The target was an HTH MarR-type domain-containing protein from Actinomycetes: MVGSHREAELRRAVEALYFGYRAFTSLPDRILAEYDLGRAHHRILYFVQREPGISVGSLVAVLDVSKQALHRPIRELEDLGLVTITSDPRDGRVRCLSTTAQGAKLESRLTGAQLDLLEAVFADVDSHAERSWRDVMARLVGDG

The starting binder was a nanobody (VHH): EVQLVESGGGLVQAGGSLRLSCVASGITIEETAMAWYRQPPGNERDWVATIAGFLTFYADSVKGRFTVSRDNAKNTLYLQMNSLEPEDTATYYCWDSKSKIWGQGTLVTVSS

Numbering is sequential along each chain, with no antibody scheme. Every structure and binding outcome here was computed, and none was measured.

The site spanned two stretches of the target. In the first, binder CDR1 supplied polar contacts: Glu30 hydrogen-bonded to target Ser55 and Ser58, and Glu31 formed a salt bridge with target Lys67. From CDR2, Phe54 and Leu55 covered a largely hydrophobic patch around target Phe47, Ile54 and Val62. In the second, near the target's C-terminus, binder Tyr37, Trp47 and Phe57 met target Val141 and Gly142.

## Step 1: positions 32, 53 and 55

Thr32Val + Gly53Ser + Leu55Gly was expected to be a far weaker binder than the start. Binder Leu55 had rested against target Phe47 and Val62, while Thr32 and Gly53 only grazed the surface. Removing the leucine side chain plausibly cost hydrophobic contact, but no reliable complex emerged, and the edits' effects could not be separated.

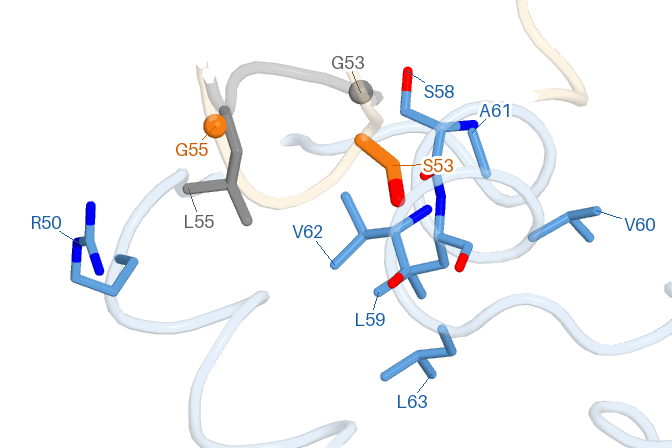
Gly53Ser and Leu55Gly are overlaid on the earlier pose near target Ser58 and Val62, with old side chains gray, new ones orange and target residues blue. Throughout, dashed lines are the polar contacts of just the one model drawn; the discussion ignores those that don't recur across predictions.

## Step 2: positions 31, 32 and 53

With Glu31Tyr + Thr32Val + Gly53Asn, predicted affinity fell sharply, and the binder could not be placed confidently. Tyrosine lacks the charge that had paired with target Lys67, and asparagine may have been crowded where glycine had skimmed target Ser58, Ala61 and Val62.

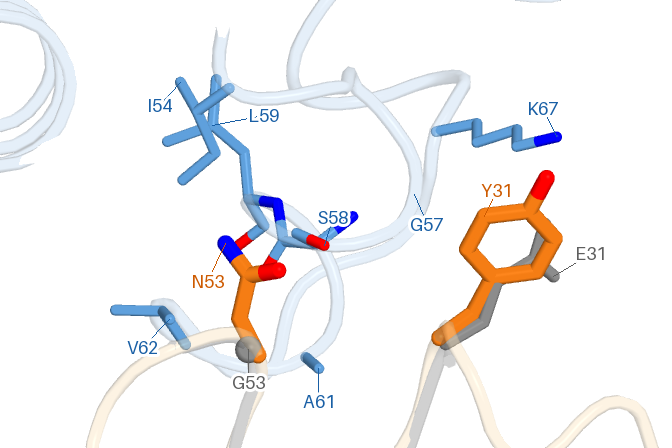
Glu31Tyr and Gly53Asn are laid onto the earlier pose beside target Ser58, Val62 and Lys67.

## Step 3: positions 32, 53 and 55

Thr32Gln + Gly53Tyr + Leu55Phe was predicted to be severely damaging. All three edits added bulk near target Ala61 and Val62. Crowding was a reasonable explanation, though there was no dependable pose to confirm it.

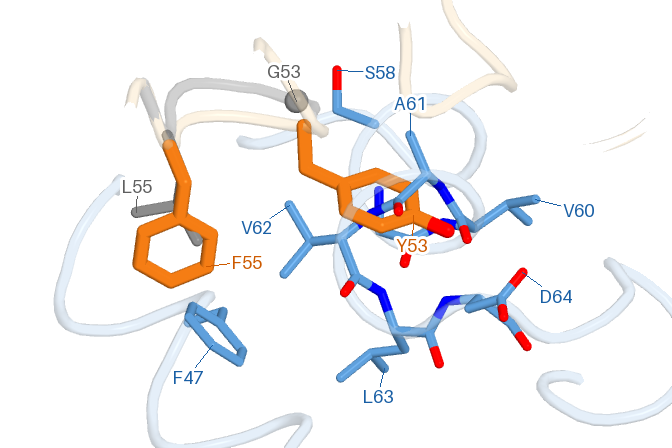
Gly53Tyr and Leu55Phe are superimposed on the earlier pose near target Phe47, Ala61 and Val62.

## Step 4: position 54

Phe54Tyr alone lowered predicted affinity. The ring still lay against target Phe47, Glu51 and Ile54 but lost its contact with Arg50, suggesting that the added hydroxyl fitted this patch poorly.

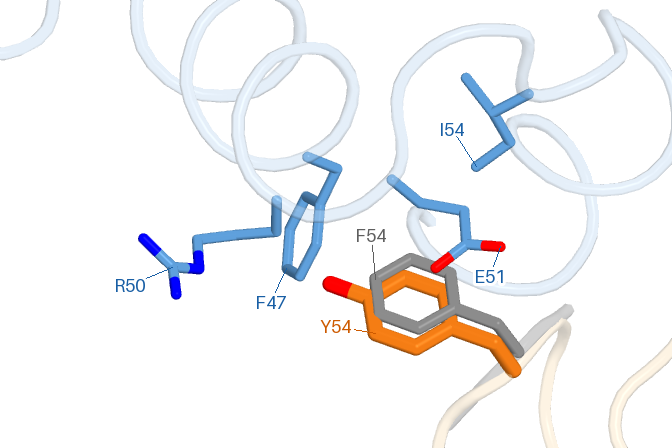
Phe54Tyr is shown among target Phe47, Arg50, Glu51 and Ile54.

## Step 5: positions 31 and 52

Glu31Met + Ala52Ile was expected to bind much more weakly, and gave no trustworthy complex. Methionine could not keep the salt bridge to target Lys67. That loss may have been enough, so the effect of isoleucine beside target Ala61 and Val62 remained unknown.

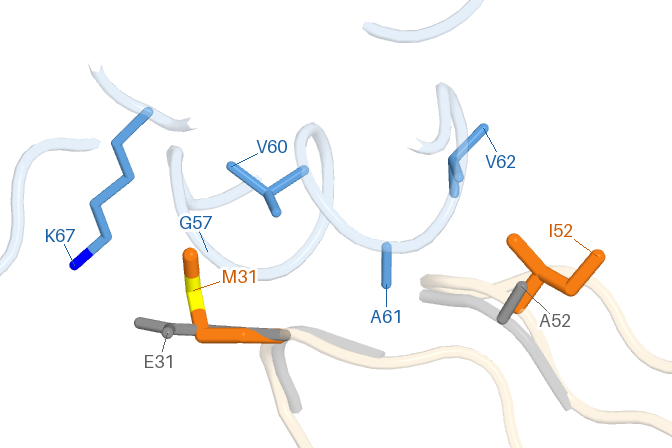
Glu31Met and Ala52Ile are overlaid on the earlier pose with target Ala61, Val62 and Lys67.

## Step 6: positions 30, 32 and 54

Glu30Ser + Thr32Ile + Phe54His brought a large fall in predicted affinity and left the pose uncertain. Serine was probably too short to reproduce binder Glu30's hydrogen bonds to target Ser55 and Ser58, and histidine offered the patch around target Phe47 a smaller, more polar ring. No edit was isolated.

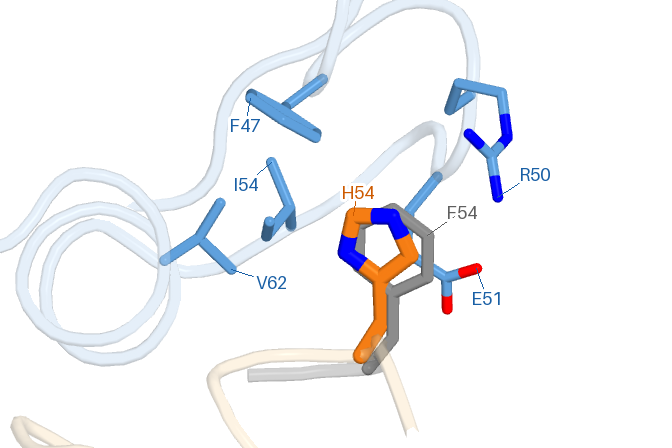
Phe54His is placed on the earlier pose among target Phe47, Arg50, Glu51 and Ile54.

## Step 7: position 52

Ala52Lys was predicted to be tolerated, with essentially no change. Alanine had only brushed target Ala61 and Val62, whereas lysine's long side chain lay against both. Binder Tyr37 also gained a hydrogen bond to target Asp143, and binder Trp47 reached target Arg139. These extra contacts brought no clear benefit, so the start remained the running best.

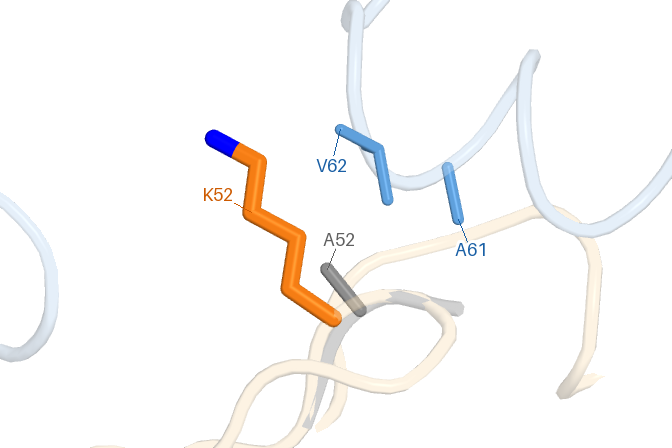
Ala52Lys appears beside target Ala61 and Val62.

## Step 8: positions 31 and 98

For Glu31His + Lys98Trp, the prediction was a far weaker binder with no settled pose. Histidine removed the negative charge facing target Lys67. Tryptophan added bulk in CDR3, where lysine had made glancing contact with target Val60, but its share of the loss was unclear.

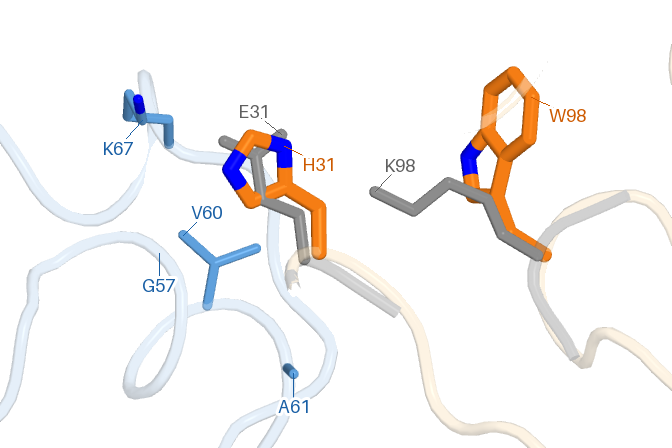
Glu31His and Lys98Trp are drawn with target Gly57, Val60 and Lys67.

## Step 9: position 31

Glu31Asp was predicted to be severely damaging on its own, and the complex could no longer be modelled reliably. Glutamate had lain over target Gly57 while pairing with target Lys67. Aspartate keeps the charge but is one methylene shorter, which suggested that this position needed reach as well as charge.

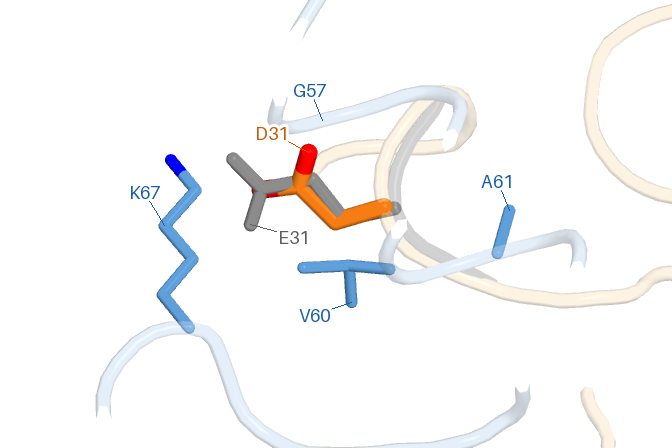
Glu31Asp is shown near target Gly57 and Lys67.

## Step 10: positions 31, 33 and 53

After Glu31Leu + Ala33Leu + Gly53Ala, predicted affinity dropped steeply, with no convincing pose. Target Lys67 again lost its acidic partner. Enlarging two small binder residues close to target Ala61 may have added to the damage.

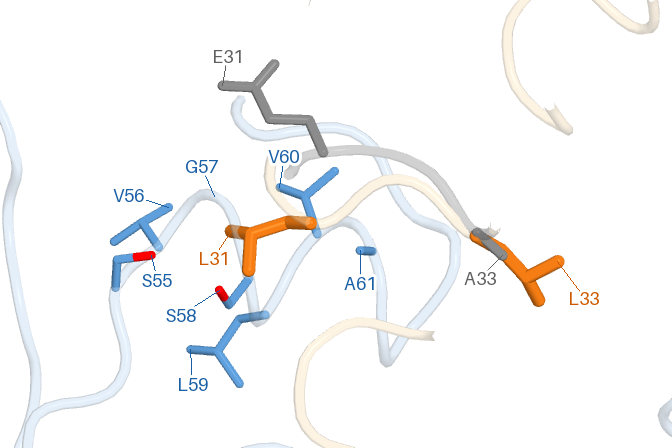
Glu31Leu and Ala33Leu are laid onto the earlier pose along target Gly57, Val60 and Ala61.

## Step 11: position 55

Leu55Tyr left predicted affinity about level. Tyrosine kept leucine's contacts with target Phe47 and Val62, although neighbouring binder Phe54 lost touch with target Phe47. The position apparently accepted a ring without profiting from it, and the edit was not kept.

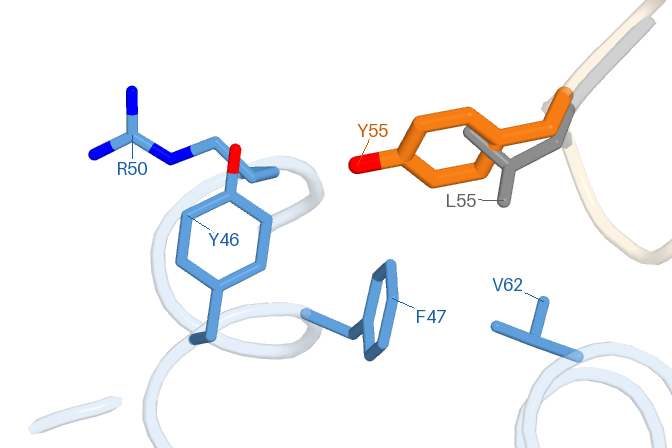
Leu55Tyr appears with target Tyr46, Phe47, Arg50 and Val62.

## Step 12: positions 28, 32 and 52

Thr28Ile + Thr32Val + Ala52Lys was expected to be a stronger binder and became the running best. Binder Lys52 again settled against target Ala61 and Val62, Tyr37 hydrogen-bonded to target Asp143, and Trp47 gained contact with target Arg139 and Asp143.

Lys52 alone had been neutral, so one or both CDR1 edits presumably contributed. Their own contacts did not explain how: binder position 28 had no consistent target contact before or after, and position 32 still only grazed target Ala61.

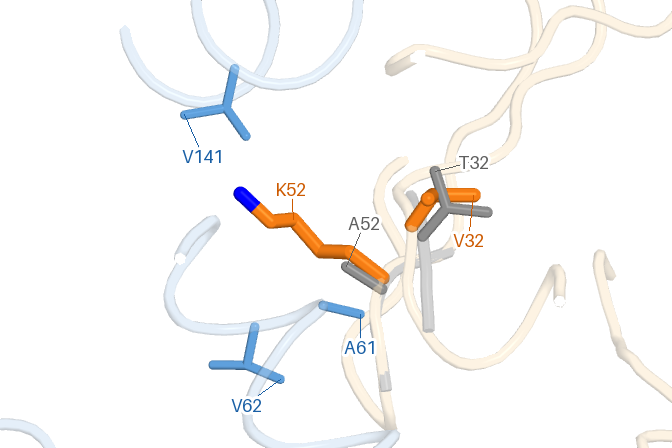
Ala52Lys and Thr32Val are shown with target Ala61, Val62 and Val141.

## Step 13: position 57

With Phe57Tyr added to that design, predicted affinity rose, and the edit was carried forward. Both rings sat against target Ala138 and Val141. The hydroxyl may have suited a partly exposed location, but no new contact accounted for the gain.

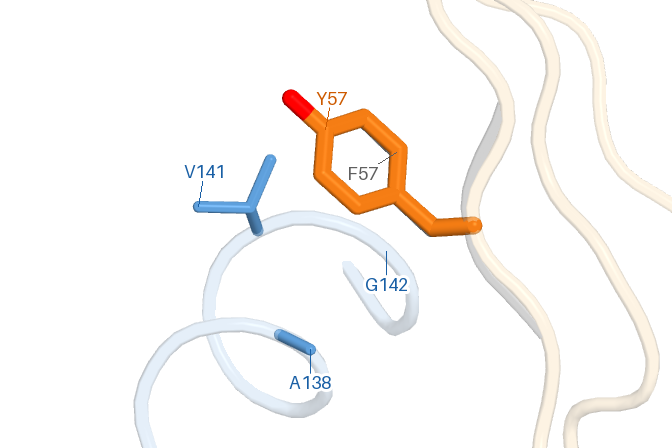
Phe57Tyr is drawn beside target Ala138, Val141 and Gly142.

## Step 14: positions 32 and 97

Val32Thr + Ser97Lys was predicted to be advantageous and became the running best, restoring the original threonine. Binder Ser97 had made no lasting contact, whereas lysine lightly touched target Asp64 and Gly144. Binder Lys52 also gained a hydrogen bond to the backbone of target Val62, while position 32 kept its marginal contact with target Ala61. A positive charge near the target's aspartate and C-terminus could have helped, but neither edit was tested alone.

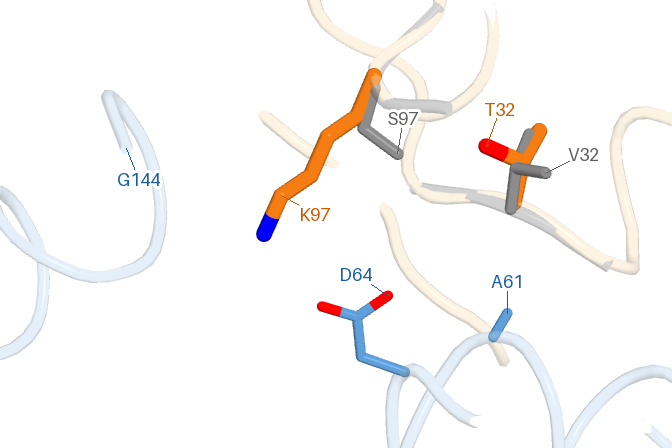
Ser97Lys and Val32Thr appear with target Ala61, Asp64 and Gly144.

## Step 15: positions 32, 54 and 97

Thr32Asp + Phe54Arg + Lys97His was expected to be a much weaker binder than the running best, and its placement was unreliable. Binder Phe54 had by then contacted target Phe47, Arg50, Glu51, Ile54 and Val62. Arginine probably suited that patch poorly, and histidine would have carried less positive charge near target Asp64.

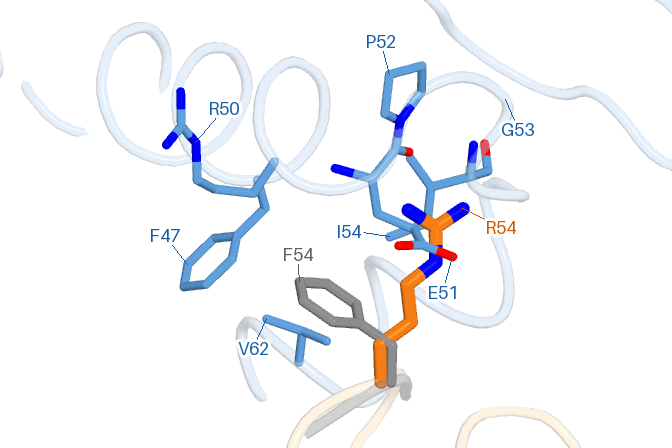
Phe54Arg is overlaid on the earlier pose among target Phe47, Arg50, Glu51 and Ile54.

## Step 16: positions 53, 55 and 97

Gly53Tyr + Leu55Gln + Lys97Arg sent predicted affinity far below the running best, with no credible complex. Arginine preserved the charge, so the likelier causes were a bulky ring against the target helix at Ser58 to Val62 and a polar amide facing target Phe47 and Val62.

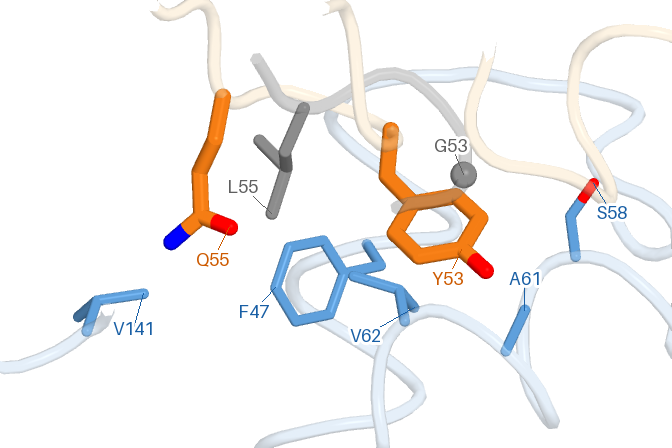
Gly53Tyr and Leu55Gln are shown near target Phe47, Ser58, Ala61 and Val62.

## The overall best and what the target favored

The overall best came from step 14 and carried Thr28Ile + Ala52Lys + Phe57Tyr + Ser97Lys: EVQLVESGGGLVQAGGSLRLSCVASGIIIEETAMAWYRQPPGNERDWVATIKGFLTYYADSVKGRFTVSRDNAKNTLYLQMNSLEPEDTATYYCWDKKSKIWGQGTLVTVSS

It was expected to be a far stronger binder than the start, although its modelled interface was only moderately confident.

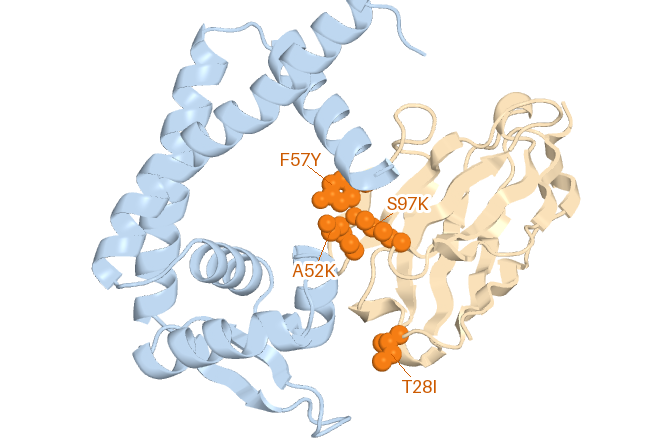
The final complex shows the target in pale blue and the binder in pale orange, with side chains that differ from the start as orange spheres.

The predictions favored keeping the original core of the interface. That meant a full-length glutamate at binder position 31 for target Lys67, phenylalanine at 54, and a sizeable, largely hydrophobic side chain at 55 for target Phe47 and Val62. Binder Glu30 supplied hydrogen bonds to target Ser55 and Ser58, though it was never edited alone.

At the target's C-terminal end, the models preferred tyrosine at binder position 57. Unedited binder Tyr37, Trp47 and Thr50 held target Gly142 and Asp143, and binder Lys63 paired with target Asp135. Binder Ile28, Lys52 and Lys97 were favored only as parts of combinations.

The predictions argued against shortening or neutralizing binder Glu31 and against making Phe54 more polar. They also favored leaving binder Gly53 alone and avoiding glycine or glutamine at 55, although that evidence came entirely from combined edits.